Mutating an antibody Fv against a DUF6795 protein

The surface covered by this antibody Fv lay on the DUF6795 domain-containing protein of Paucibacter aquatile, and it was built mostly from strands and loops. At one side was an acidic turn. Beside it ran a long loop bearing a methionine, and beyond that lay aromatic side chains bordered by lysines and an arginine. None of the binders described here was made or assayed, so all structures and binding effects are predictions.

Target sequence: MANSSPLVIFSQVKGTVLEQGRAVVGAVIERQVEWNDEKSTDRAKTAADGSFVLPALTRKASLLDRLLPSEPMVKQTILILHEGKSYKAWYFFKRNYKDNGELDGRPIQMVCRLEREPAKHGEVFGICELQ

Starting Fv: VH: QVQLVQSGAEVKKPGASVKVSCKASGYISTKLRFSWVRQAPGQGLEWMGVISLGGSPNYAQKLQGRVTMTTDTSTSTAYMELRSLRSDDTAVYYCARSHEGRFGVWGQGTTVTVSS VL: DIQMTQSPSSLSASVGDRVTITCRASEDILLELSWYQQKPGKAPKLLIYAADYLRTGVPSRFSGSGSGTDFTLTISSLQPEDFATYYCQQWKGPTTFGQGTKLEIK

Predicted starting complex, target first:
């Protein structure tokens, strides 16, 4: 293994989707990442209890040699897709490549209530409350 | 750090074409993207389009059909060609490194004067 | 295309003043807005990106705020070198700039 840690461009996310206090089952959780002018998308679905997990996204640390000098910026978006509607769960600009660096070392755990309007929660914009 | 050096000033007649170059030097990424932005005398900034080294361009809608952007990956150079020039194309033409919507590095500008 | 409207188009201020320049987008651009400073005869200089992130090396008297459609650039205490034209730029869609705000000494 190389002597450098991988670049974390989106830390693991655990969440629960609710509507009026009830679990939202089978909703599509769409994650969109823009980094180094490249876009990527992956998806998960909510389980019977409304829960979902998005695993960490990483890149090889050697890619930084090709980007110098560049301020780190990763555009992070999570959408909840349910019954033909799109809900903004997470919108954030990550300024580092550290694991859990979005929330200064706190794991990303959130509760998303579809009836809520998007708002800022710290530096994160969306409908979800950070736990 | 990336430095962008543009070709020299041009004087053109209406109906002609102009081709401006923008050479990147310094720490070069294979993901280098160039935006072209122009500014008529006393006016604001107008985005013209963007192109990646070795990639396809995206043009501003108002200039579609009159502008061609290309790159030469071997020399890290971007080119912008504007055809069917009119007097209102008189402007300073800038190239800028486009990084996720940000223009953090700019060329020195190329003055193009279109007069009869 | 997303239209960006700046106000005021010009203003006069004195060294030491607090100045506020606004930018309004014709549709929701979330946080995808940058601010530039341009002095005569020179290329624009990036000050702030993603609405409120100050670029490294830019003085802390500059700050940005806003989201959605309404954005503000603030200079908390004007210095002589701050007299310039300021532009906002959206990058959610194909880039467009505001018309500019000329800040003059008076």

Residues are numbered sequentially along each chain, not by an antibody numbering scheme, and binder residues are marked VH or VL. In the starting model, VH faced the acidic turn at target N36, D37 and E38, while VL covered target Y91, F93 and R95. Both chains met target M73. Each variant was compared with the parent sequence, meaning the best design found up to that point.

VH K31R + VL L31V likely made a poorer binder than the parent sequence. VH K31 in CDR-H1 had lain against target N36 and formed a salt bridge with E38, while VL L31 in CDR-L1 had rested on target Y91. Arginine keeps the charge but changes its shape and reach, and valine is shorter than leucine. The variant could not be placed reliably on the target, so neither mutation could be singled out. The pair was dropped.

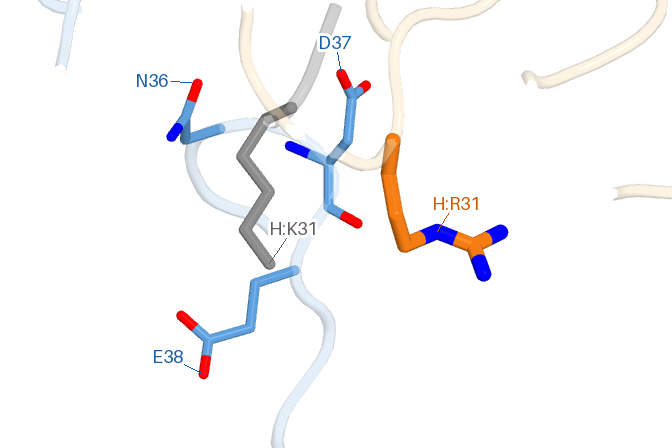
VH K31R near target N36, D37 and E38, with the old side chain in gray, the new one in orange and target residues in blue. Throughout, dashed lines are the polar contacts of just the one model drawn; the text counts only contacts that most of the models share.

The sequence containing VH E100R was predicted to bind more loosely. The CDR-H3 glutamate had hydrogen-bonded to the backbone of target N36 and leaned on M73. A positive charge might seem suited to an acidic turn, but the arginine side chain cannot accept hydrogen bonds as a carboxylate does. That may explain the loss, although no dependable pose emerged to show it. Glutamate stayed.

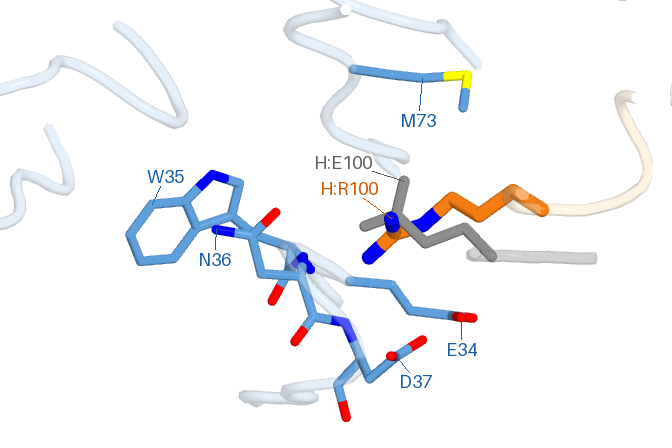
VH E100R with target E34, W35, N36, D37 and M73.

Set against the parent sequence, the VH T30M + K31T variant was expected to bind about equally. VH position 30 in CDR-H1 made no lasting contact as either threonine or methionine. VH T31 gave up the salt bridge to target E38 but hydrogen-bonded to the backbone of N36, perhaps a roughly even exchange. The parent sequence was retained.

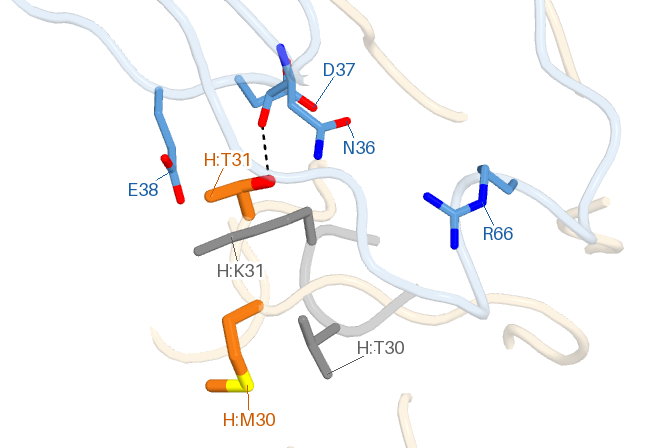
VH T30M + K31T with target N36, D37, E38 and R66.

The computed outcome of VH S98H + VL Y53E was strongly negative for binding. VH S98 in CDR-H3 had no persistent contact, whereas VL Y53 in CDR-L2 had lain against target R95 and hydrogen-bonded to E123. Glutamate would remove that ring and put a negative charge near target E123, while histidine might crowd CDR-H3. With the new pose uncertain, both explanations remained conjecture, and both mutations were discarded.

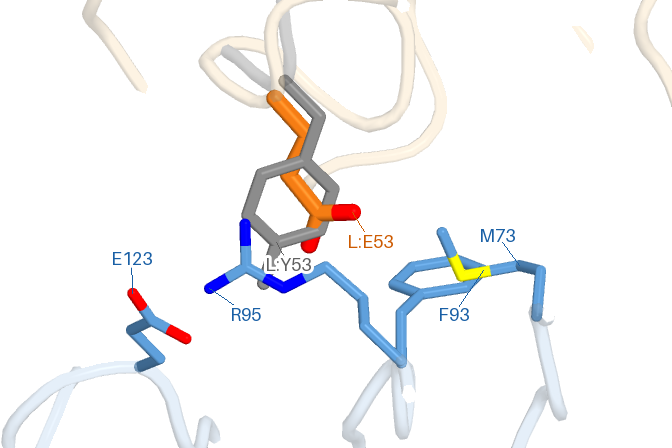
VL Y53E with target M73, F93, R95 and E123.

VH T30I was likely on par with the parent sequence. The threonine had not engaged the target, and the isoleucine only grazed target R66. Nearby, VH V2 settled against target L68 and VH S29 against L67, but these peripheral contacts apparently added little. The mutation was not adopted.

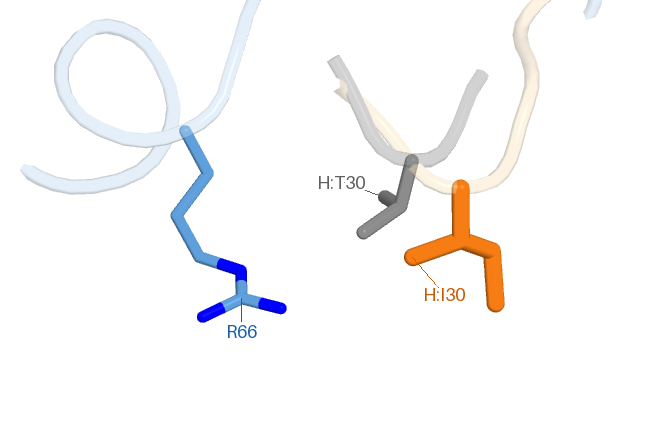
VH T30I beside target R66.

The sequence containing VL Y49H + Y53R was modelled as a looser binder. The framework residue VL Y49 had hydrogen-bonded to target E71 and lain against M73 and R95, next to VL Y53. Arginine at VL 53 could in principle pair with target E123, but it would also face the positive R95. The model gave no trustworthy pose and did not separate the two mutations, so the tyrosines stayed.

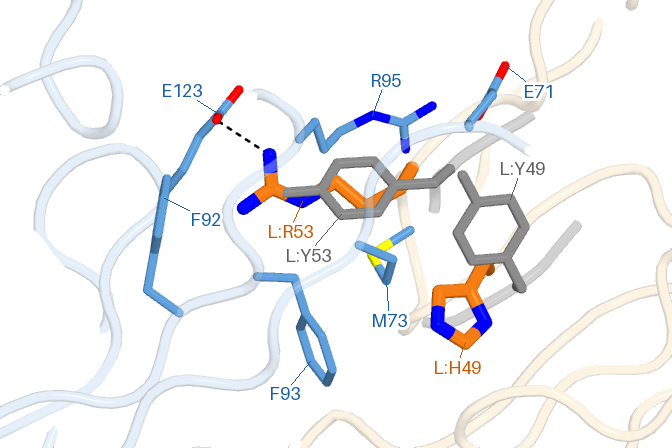
VL Y49H + Y53R with target E71, M73, F92, F93, R95 and E123.

Relative to the parent sequence, the VH I28T + E100D variant was predicted to bind tighter. VH position 28 in CDR-H1 only brushed target R66, before and after. VH D100 gave up the glutamate's contact with target M73, but nestled against N36, hydrogen-bonded to the backbone of N36 and D37, and bonded to D37 through its own backbone too. The shorter side chain seemed to fit the turn well enough to offset the nearby negative charge of D37. Elsewhere, VH H99 gained a hydrogen bond to target S70, and VL D52 lost a salt bridge with target K120. Aspartate was the likelier contributor, though it was not tested alone. This variant became the parent sequence.

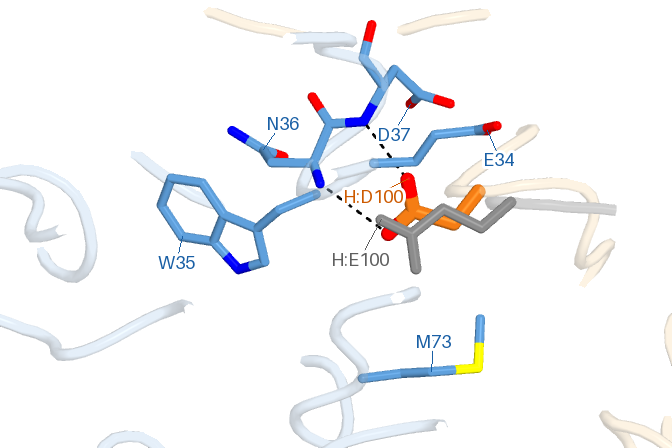
VH E100D with target E34, W35, N36, D37 and M73.

For VH D100S, the computed effect on binding was negative. Serine relieved the like-charge pairing with target D37, but of the aspartate's contacts it kept only the bond made through its own backbone. VL W91 also lost contact with target M73. The carboxylate's hold on the turn therefore appeared to be worth more than the repulsion cost, and aspartate was kept.

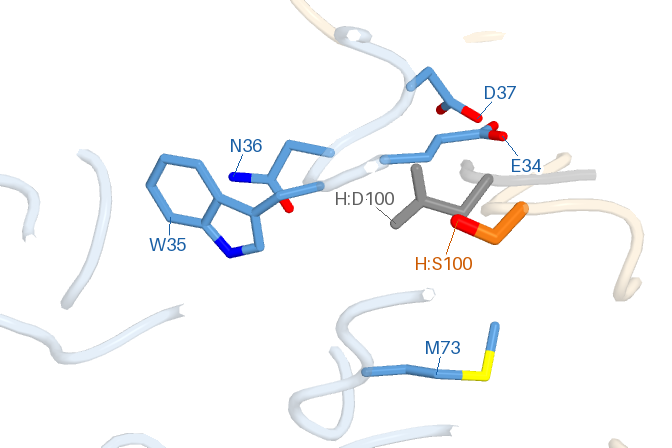
VH D100S with target E34, W35, N36, D37 and M73.

VH T30I + VL Y49S likely gave a better binder than the parent sequence. VH position 30 made no stable contact in either form. VL Y49 had been hydrogen-bonded to target E71 and R95 and pressed against E71 and M73, whereas serine hardly reached M73. Other residues, however, gained contacts: VL D52 formed a salt bridge with target R95, VL Y53 met E71, and VH D100 met W35. Removing the ring may have let the surfaces settle together. Since VH T30I alone had been neutral in an earlier parent, serine was the more probable cause. Both mutations were carried forward.

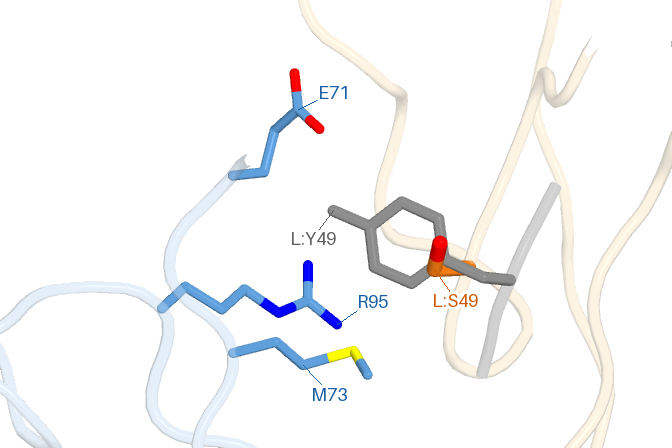
VL Y49S with target E71, M73 and R95.

The sequence containing VH Y27F + I30V was expected to bind with much the same tightness. VH Y27 in CDR-H1 had rested on target L67, and phenylalanine did not maintain that contact. VH position 30 remained unengaged. This edge of the interface seemed to contribute little, and the parent sequence stood.

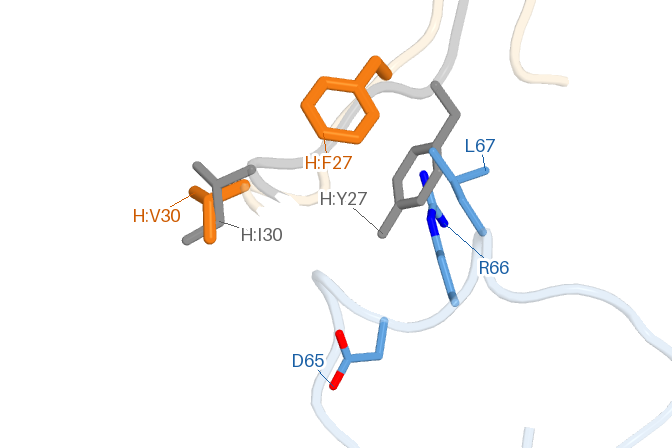
VH Y27F + I30V with target D65, R66 and L67.

Compared with the parent sequence, the VH L32W + R102W variant was predicted to bind far more weakly. VH R102 in CDR-H3 had hydrogen-bonded to the backbone of target E71 while lying against M73, and tryptophan kept only the M73 contact. In CDR-H1, VH W32 skimmed target D37, where leucine had made no regular contact. The Fv shifted, and VH D100 lost its contact with target W35 and its bond to the N36 backbone, ending up near the acidic E34. A new salt bridge from VH R97 to target D37 evidently did not compensate. Either bulky ring could have forced the move, and neither was kept.

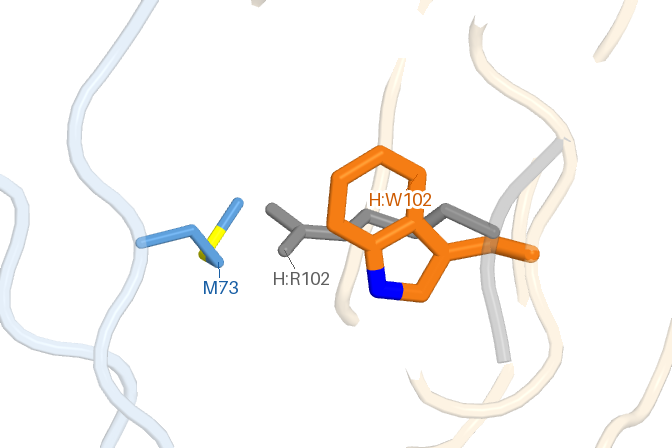
VH R102W at target M73, with the old binder laid onto the new pose.

The computed result for VL L30R was a large loss of binding. Like the leucine, this CDR-L1 arginine lay against target Y91, but it brought a positive charge close to target K75 and K88. VL Y53 also lost a hydrogen bond to the backbone of target P72. Repulsion from the lysines was the simplest explanation, and leucine remained.

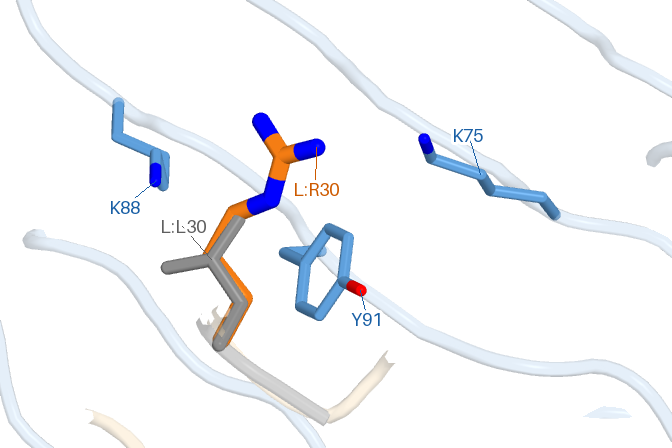
VL L30R with target K75, K88 and Y91.

VH R33K + R102A likely produced a much poorer binder. VH R33 in CDR-H1 had formed a salt bridge with target D37, which lysine scarcely reached despite having the same charge. VH A102 held neither target E71 nor M73, and VH D100 again lost its contacts with target W35 and the N36 backbone. The broad guanidinium groups may have helped to seat the loops, but their separate contributions were unknown. Both arginines were retained.

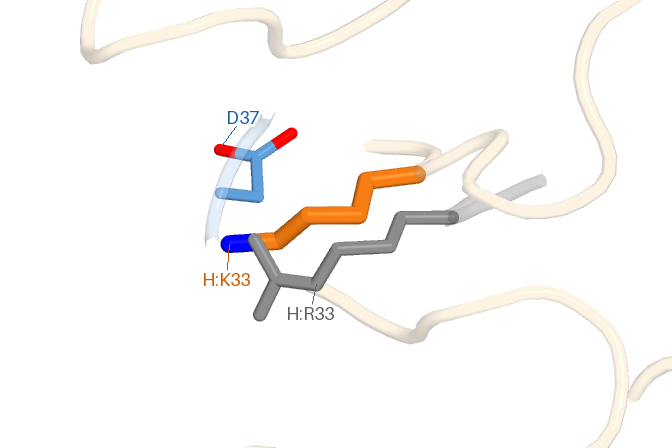
VH R33K beside target D37.

The sequence containing VH S98E + R102Y was predicted to bind far more loosely. VH S98 had lightly touched target D37, and glutamate, a doubtful neighbour for that acid, made no lasting contact. Like tryptophan, VH Y102 met target M73 without bonding to the E71 backbone. The pose shifted, VH D100 lost part of its hold on the turn, and VH K31 lost its salt bridge with target E38. The variant was set aside. Every replacement of VH R102 had accompanied a large loss, though always with a second mutation.

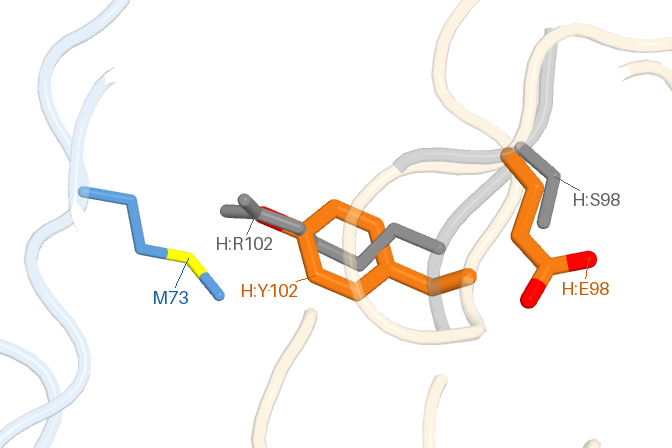
VH S98E + R102Y with target M73, the old binder laid onto the new pose.

Against the parent sequence, the VH G101K variant was expected to bind tighter. Glycine and lysine at this CDR-H3 position both made only glancing contact with target D37, so the contacts did not explain the gain. A positive charge near the acidic turn, or a less flexible loop, might have helped. The mutation was kept.

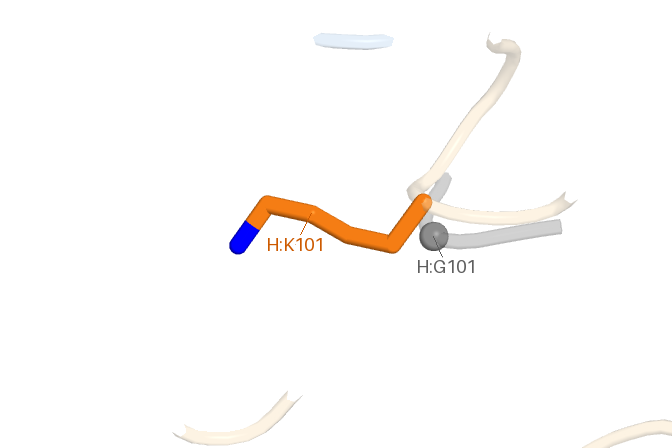
VH G101K, with no target residue close enough to be drawn.

That variant was the best overall. It carried VH I28T + T30I + E100D + G101K and VL Y49S, had a confidently modelled interface, and was predicted to bind far better than the starting Fv.

Final Fv: VH: QVQLVQSGAEVKKPGASVKVSCKASGYTSIKLRFSWVRQAPGQGLEWMGVISLGGSPNYAQKLQGRVTMTTDTSTSTAYMELRSLRSDDTAVYYCARSHDKRFGVWGQGTTVTVSS VL: DIQMTQSPSSLSASVGDRVTITCRASEDILLELSWYQQKPGKAPKLLISAADYLRTGVPSRFSGSGSGTDFTLTISSLQPEDFATYYCQQWKGPTTFGQGTKLEIK

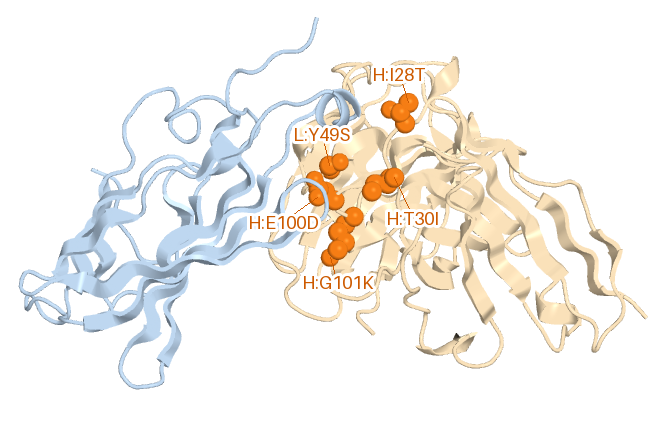
The whole final complex, with the target in pale blue, the binder in pale orange and side chains that differ from the start as orange spheres.

At the target's acidic turn, the predictions favored a short carboxylate at VH 100 to bond with the backbone of N36 and D37. Around it they favored positive side chains: arginine at VH 33 for target D37, lysine at VH 101, and, less strictly, lysine at VH 31 for target E38. In the middle, they favored arginine at VH 102, which both covered target M73 and reached the E71 backbone.

Over target Y91 and F93, the best model used nonpolar side chains at VL L30, L31, A50 and W91, with VL E32 pairing with target K75. Around target E71 and R95, the predictions favored an aromatic VL Y53, an acidic VL D52 and probably a small residue at VL 49, while VH 30 tolerated several side chains. They argued against a positive charge at VL 30 beside the target's lysines and against arginine or serine at VH 100. With less certainty, since those mutations came in pairs, they also disfavored a charged residue at VL 53 and any exchange of the arginines at VH 33 and 102.